# Side-chain replacements in a nanobody against a Fibrobacter putative endonuclease

Target, a putative endonuclease from Fibrobacter: MRFHNYYVYLLTTSDNSVFYTGVTNDLVRRIVEHKVHLNKGFTDKYNITKLVYYELFHNVDEAIKREKQLKRYPRTWKAHLIASMNAEWNDLSESIGVTKKIIESARNGIGVPGTSPGRQC

Starting nanobody (VHH): QVQLQESGGGLVQAGGSLRLSCTTSGFTSSISIVSWFRQAPGEEREFVGAIYSKDGKTDYADSVKGRFTISRDNAKNTFYLQMNSLKTEDTAVYYCAALASSVRRPGIHEDYWGQGTQVTVSS

Structure prediction before any mutation:
Amino acid sequence: MRFHNYYVYLLTTSDNSVFYTGVTNDLVRRIVEHKVHLNKGFTDKYNITKLVYYELFHNVDEAIKREKQLKRYPRTWKAHLIASMNAEWNDLSESIGVTKKIIESARNGIGVPGTSPGRQC
Amino acid sequence: QVQLQESGGGLVQAGGSLRLSCTTSGFTSSISIVSWFRQAPGEEREFVGAIYSKDGKTDYADSVKGRFTISRDNAKNTFYLQMNSLKTEDTAVYYCAALASSVRRPGIHEDYWGQGTQVTVSS
């Protein structure tokens, strides 16, 4: 039996000044892609790589709806969501399995397999 | 059914004061934060301020700090926005919104909105 996992997540800068909201079916791979700047764009340009919040969904439509909601939330509300899960604003990447070894492998051309699913949405 | 209802809007002269109310009902989960927003015609919605239910801490946008105060009356399930020293640029539709823990997805917060009340500040 296949389980479909979808994640809605928030990234921020090291100083917590800029936020990015995304959705993906492979959170570890997507965070690695952000940290190695694999995909040129907004998060690469502003070095937005700190994972501070995420929500798990088993239904893609619910995940997409939630991602759109979070994109519209003001800073104060995003900060409240983050504090509810992550009071210290830690980078949650290691807790989900994004290790230095995985990041180094991705930088050296042993990168994340395939196309990132969040980019297909 | 969850509802927020704003009241107390109206016409006021510059330099005057006005108090908005936000009455909440139908929440089965505790409200985490109540915020006030405003939107002038042709502009994006703007954060005004917030009050946190747990400790009563408040936060305000720089444009209203020192002039606006948010408070709560626990006995009435009502939140207030006291607006003093009003300026013509404060003219907008004011909304209250609540961020509350979801019954359907515990640990997830969801937003609930009122319909808005018009505040017009004349010179």

The site was largely helical. Target Trp77 lay among binder Ser35, Phe37, Ala97, Leu99, Asp111 and Trp113. Nearby, CDR1 rested against target His80, while CDR3 extended across target Tyr73, Leu81 and Arg66 to a strand bearing Glu55 and Phe57. Residues are numbered sequentially along each chain, not by an antibody scheme.

Binding was never measured, and all structures and outcomes described here were computed predictions.

## D111A

Relative to the starting design, D111A was predicted to be highly detrimental to binding. Binder Asp111, in CDR3, had hydrogen-bonded to target Tyr73 through both backbone and side chain, and had packed against target Tyr73 and Trp77. The alanine candidate could not be placed reliably on the target. A methyl group accepts no hydrogen bond and fills less space, and either loss may have contributed.

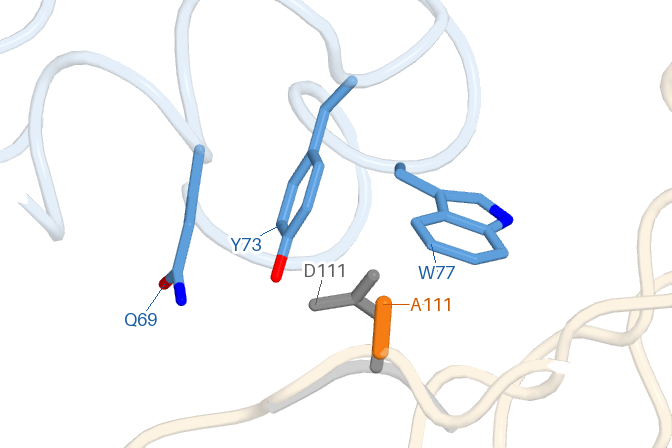
D111A beside target Gln69, Tyr73 and Trp77, with the old side chain in gray, the new one in orange and target residues in blue. Only one of the repeated predictions is pictured each time, with dashes for its possible hydrogen bonds; the text follows the consensus of the predictions, so the two can differ.

## R105P

R105P was strongly unfavorable for modelled binding. Binder Arg105, in CDR3, had formed a salt bridge with target Glu55 and lain against target Phe57, although close to the like charge of target Arg66. No dependable binding mode emerged with proline. Because proline removes the long charged side chain and also restricts the backbone, the cause could have been loop shape as much as lost contacts.

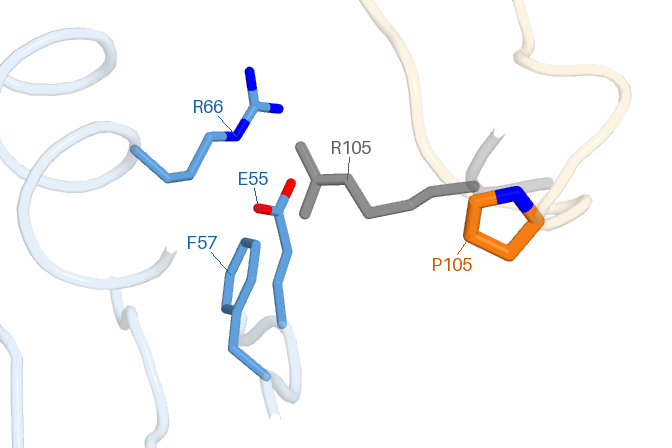
R105P with target Glu55, Phe57 and Arg66.

## D111T

With D111T in the binder, predicted binding worsened sharply. The candidate's position on the target was uncertain, so no new contacts could be assigned. Threonine can hydrogen-bond, but its neutral, branched side chain apparently could not stand in for the carboxylate beside target Tyr73.

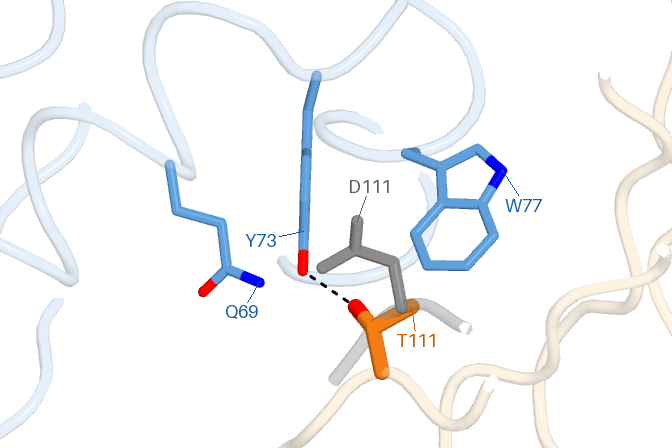
D111T with target Gln69, Tyr73 and Trp77.

## D111I

D111I was expected to be very harmful to binding relative to the current lead, still the starting design. This candidate also lacked a reliable placement. Isoleucine offered nonpolar surface to the rings of target Tyr73 and Trp77, but that seemed a poor exchange for the hydrogen bond made by aspartate.

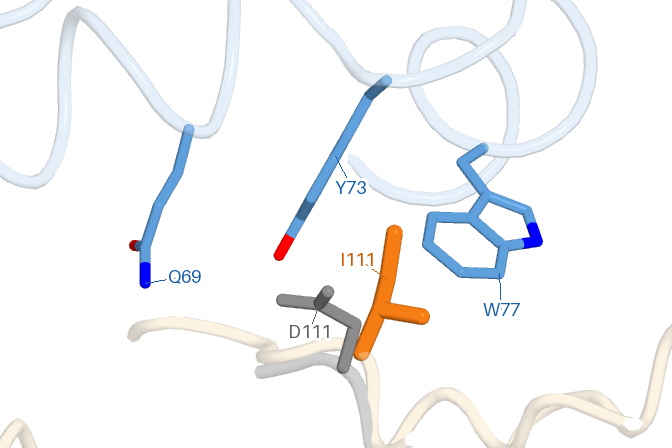
D111I laid onto the earlier design's pose, with target Gln69, Tyr73 and Trp77.

## S35N and L99W

Together, S35N and L99W were highly unfavorable for computed binding. Binder Ser35, in CDR1, had touched and hydrogen-bonded to target Trp77, while binder Leu99, in CDR3, had fitted against target Tyr73, Trp77 and His80. The new complex could not be modelled with confidence. Both replacements added bulk around the same target tryptophan, making crowding plausible, but their effects were not separated.

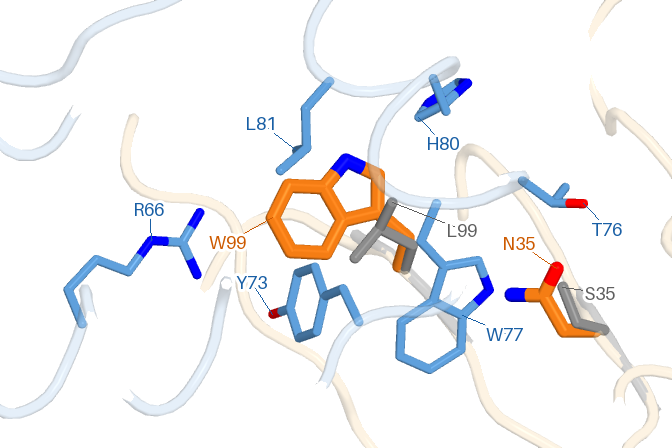
S35N and L99W laid onto the earlier design's pose, with target Arg66, Tyr73, Thr76, Trp77, His80 and Leu81.

## S32K

With S32K, predicted binding improved. Binder position 32, in CDR1, packed against target His80 both before and after. The longer lysine may have offered the ring more surface, although no new kind of contact explained the gain. This candidate became the current lead.

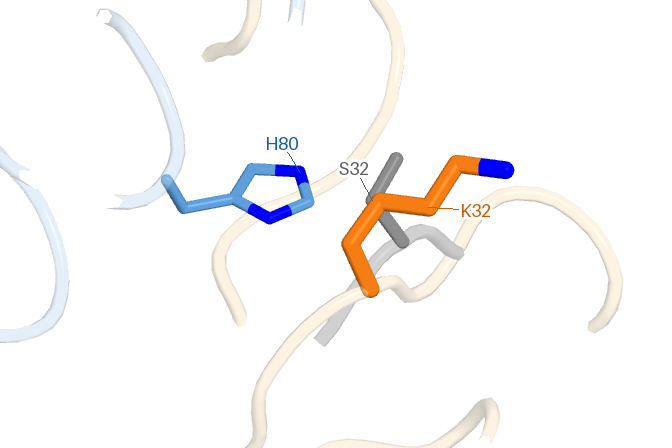
S32K with target His80.

## G107K

Compared with the current lead, G107K was predicted to be about neutral for binding. Neither glycine nor lysine at this CDR3 position made lasting contact with the target. Elsewhere, binder Arg105 lost its salt bridge to target Glu55 and its packing against target Phe57, but also left the vicinity of target Arg66. Relief of that repulsion may have offset the losses. The replacement was not retained.

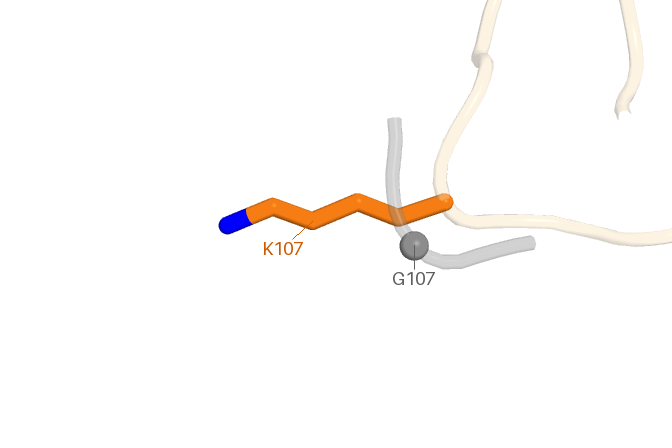
G107K, with no target residue close enough to be drawn.

## I33T

I33T was strongly unfavorable for predicted binding. In the current lead, binder Ile33 of CDR1 lay against target Thr76, Trp77 and His80, whereas the threonine candidate had no well-defined placement. Threonine keeps the branching of isoleucine but is shorter and more polar, which suggested that this helical face needed hydrophobic cover.

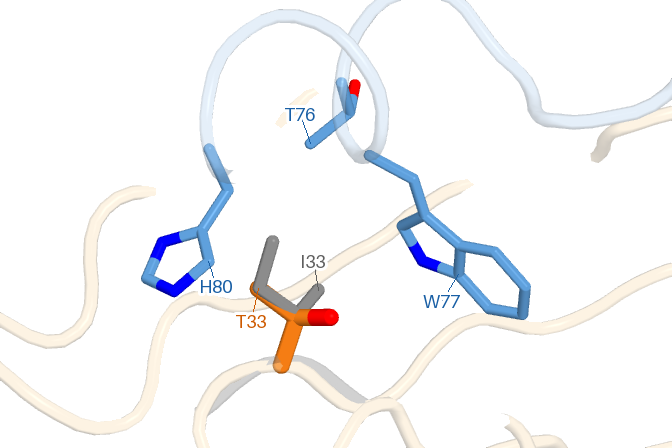
I33T laid onto the earlier design's pose, with target Thr76, Trp77 and His80.

## Y52D and H109F

With Y52D and H109F in the binder, modelled binding worsened. In CDR2, Tyr52 had packed against target Thr76, and Asp52 instead hydrogen-bonded to target His80. In CDR3, Phe109 kept the backbone hydrogen bond to target Arg66 and the contact with target Leu81, and reached target Ser84. However, it lacked the hydrogen bond and packing that histidine had made with target His80, and binder Leu99 also lost touch with that residue. Poorer enclosure of target His80 was a possible cause, though neither replacement could be blamed individually.

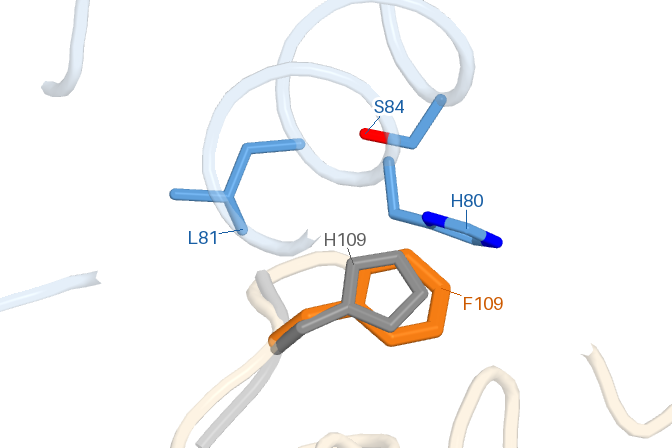
H109F with target His80, Leu81 and Ser84.

## S53R and I108Y

Relative to the current lead, S53R with I108Y was expected to benefit binding. Binder position 53, in CDR2, made no persistent target contact as serine or arginine. In CDR3, Tyr108 rested against target Glu55, as isoleucine had. A broad ring might cover that strand better, but the contacts did not reveal which replacement helped. Both joined S32K in the current lead.

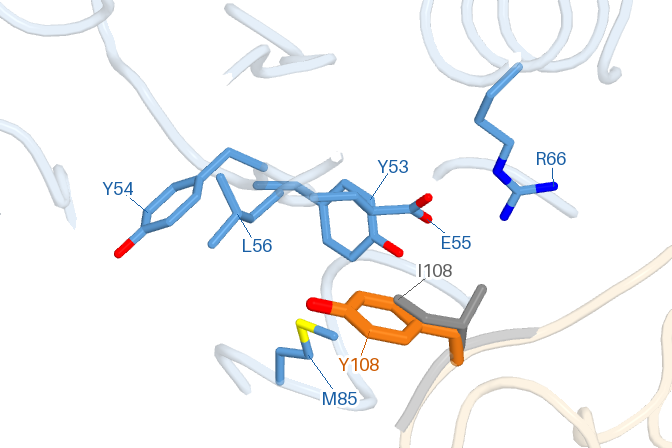
I108Y with target Tyr53, Tyr54, Glu55, Leu56, Arg66 and Met85.

## K32R and Y108R

The pair K32R and Y108R was unfavorable for computed binding. Binder Arg32 kept the contact with target His80. Binder Arg108 still packed against target Glu55, and now also touched target Phe57 and hydrogen-bonded to the backbone of target Leu56. Binder Asp111 gained a hydrogen bond to target Gln69. These added contacts did not explain the decline, and the current lead was unchanged.

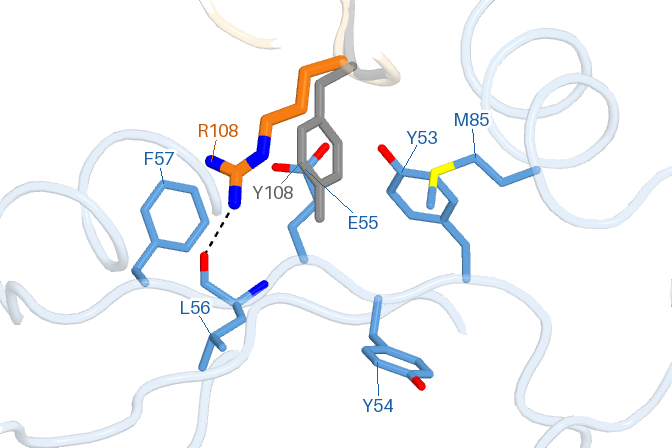
Y108R with target Tyr53, Tyr54, Glu55, Leu56, Phe57 and Met85.

## Y108R

With Y108R alone, predicted binding worsened greatly. Binder Arg108 made the same strand contacts as in the preceding candidate, but the nanobody shifted, and target Thr76 lost both its packing with binder Tyr52 and its hydrogen bond with binder Asp59. Both arginine candidates thus trailed the tyrosine lead, perhaps because a flexible charged chain suited this surface less well than a rigid ring. The milder decline of the pair suggested that K32R had partly compensated in that setting.

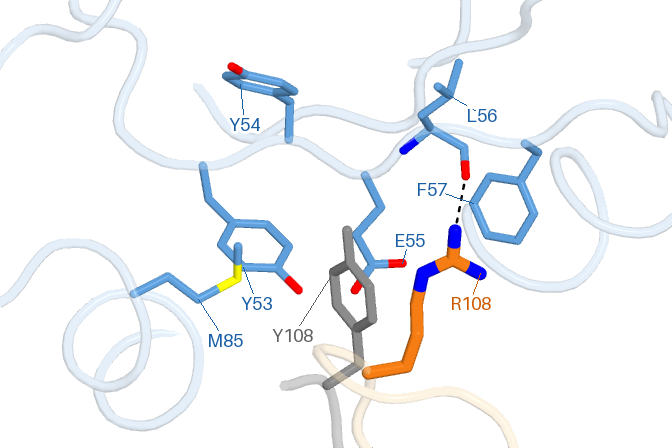
Y108R as a single replacement, with target Tyr53, Tyr54, Glu55, Leu56, Phe57 and Met85.

## D111M

D111M was predicted to be severely detrimental to binding compared with the current lead. Binder Met111 still touched target Trp77 but neither hydrogen-bonded to nor packed against target Tyr73. Other losses accompanied this: binder Ile33 parted from target Trp77, binder Tyr52 parted from target Thr76, and binder His109 lost its hydrogen bond to target His80. Taken with the alanine, threonine and isoleucine results, this implied that a short carboxylate here helped to seat the wider interface.

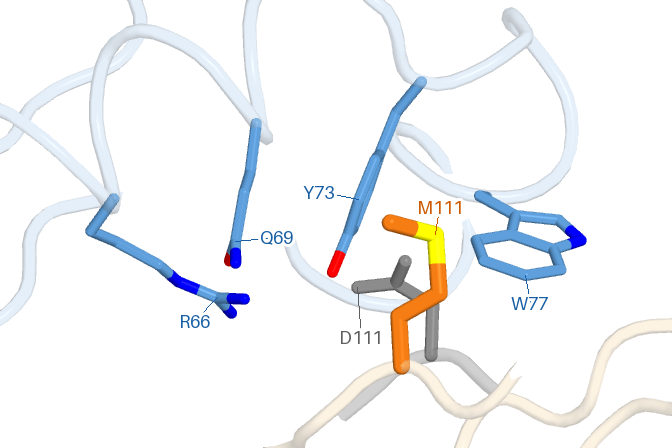
D111M with target Arg66, Gln69, Tyr73 and Trp77.

## E110D

E110D was favorable for modelled binding. Binder Glu110, in CDR3, had only grazed target Tyr73, and Asp110 made similarly faint contact with target Arg66 and Tyr73. Its neighbor, binder Asp111, gained a hydrogen bond to target Gln69. Shortening the side chain while keeping its charge may have let the loop settle better, although the same bond had appeared with K32R and Y108R without a net gain. E110D was carried into the current lead.

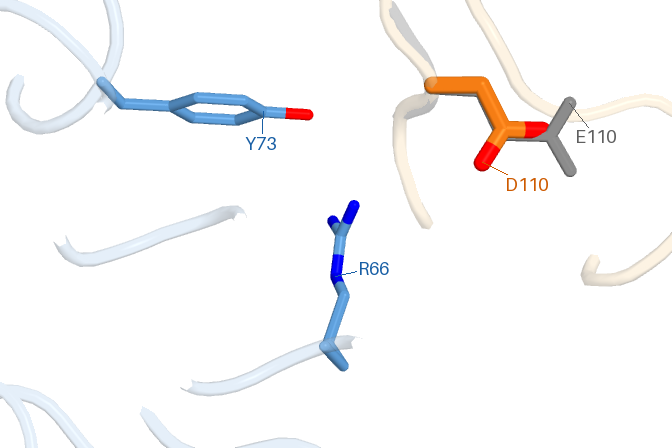
E110D with target Arg66 and Tyr73.

## I33S and S35V

With I33S and S35V in CDR1, computed binding worsened sharply. Binder Ile33 had packed against target Trp77 and His80, whereas serine merely brushed the histidine. Binder Val35 touched both rings but lacked the hydrogen bond that Ser35 had made with target Trp77.

The surrounding contacts also rearranged. Binder Lys32 left target His80, binder Phe47 moved from target Pro74 to Thr76, and binder Arg45 met target Pro74. Binder Tyr52 traded packing against target Thr76 for a hydrogen bond to target His80. Loss of hydrophobic cover at binder position 33 would agree with the I33T result, but the missing Ser35 bond could also have mattered. Neither replacement was kept.

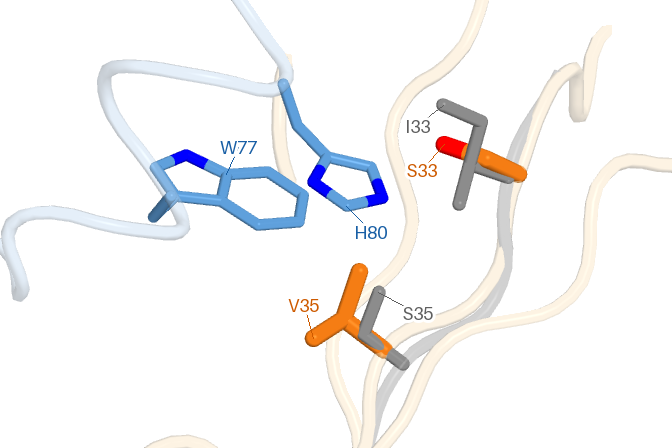
I33S and S35V with target Trp77 and His80, the old binder laid onto the new pose.

## S32K, S53R, I108Y and E110D combined

The best design overall carried these four replacements. Its interface was modelled with confidence, and its predicted binding was far better than that of the starting nanobody.

Final sequence: QVQLQESGGGLVQAGGSLRLSCTTSGFTSSIKIVSWFRQAPGEEREFVGAIYRKDGKTDYADSVKGRFTISRDNAKNTFYLQMNSLKTEDTAVYYCAALASSVRRPGYHDDYWGQGTQVTVSS

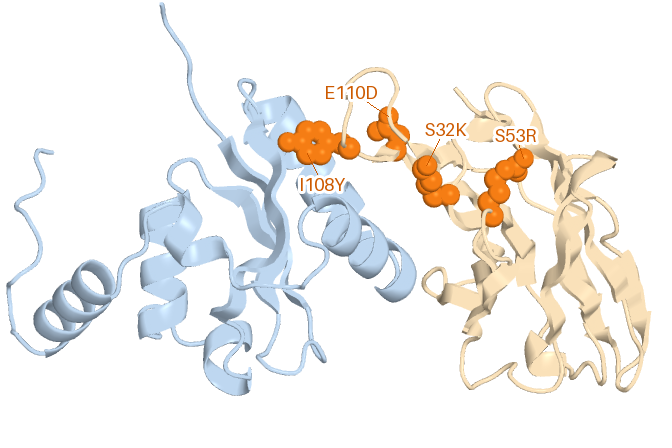
The whole final complex, with the target in pale blue, the binder in pale orange and side chains that differ from the start as orange spheres.

The predictions favored a binder fitted closely around target Tyr73, Trp77 and His80. The clearest preference was for aspartate at binder position 111, hydrogen-bonded to target Tyr73 and, in the final design, Gln69. Hydrophobic isoleucine was favored at binder position 33. Paired replacements gave less direct support to a small hydroxyl side chain at 35, leucine at 99, tyrosine at 52 and a hydrogen-bonding histidine at 109. Binder Phe37, Ala97 and Trp113 completed the enclosure of target Trp77 but were not varied.

Around this core, the predictions preferred a binder with lysine at 32, aspartate at 110, arginine over proline at 105, and tyrosine at 108 together with arginine at 53. They disfavored uncharged substitutes for binder Asp111, small polar residues at 33, simultaneous enlargement of 35 and 99, and arginine at 108, despite the extra contacts it made.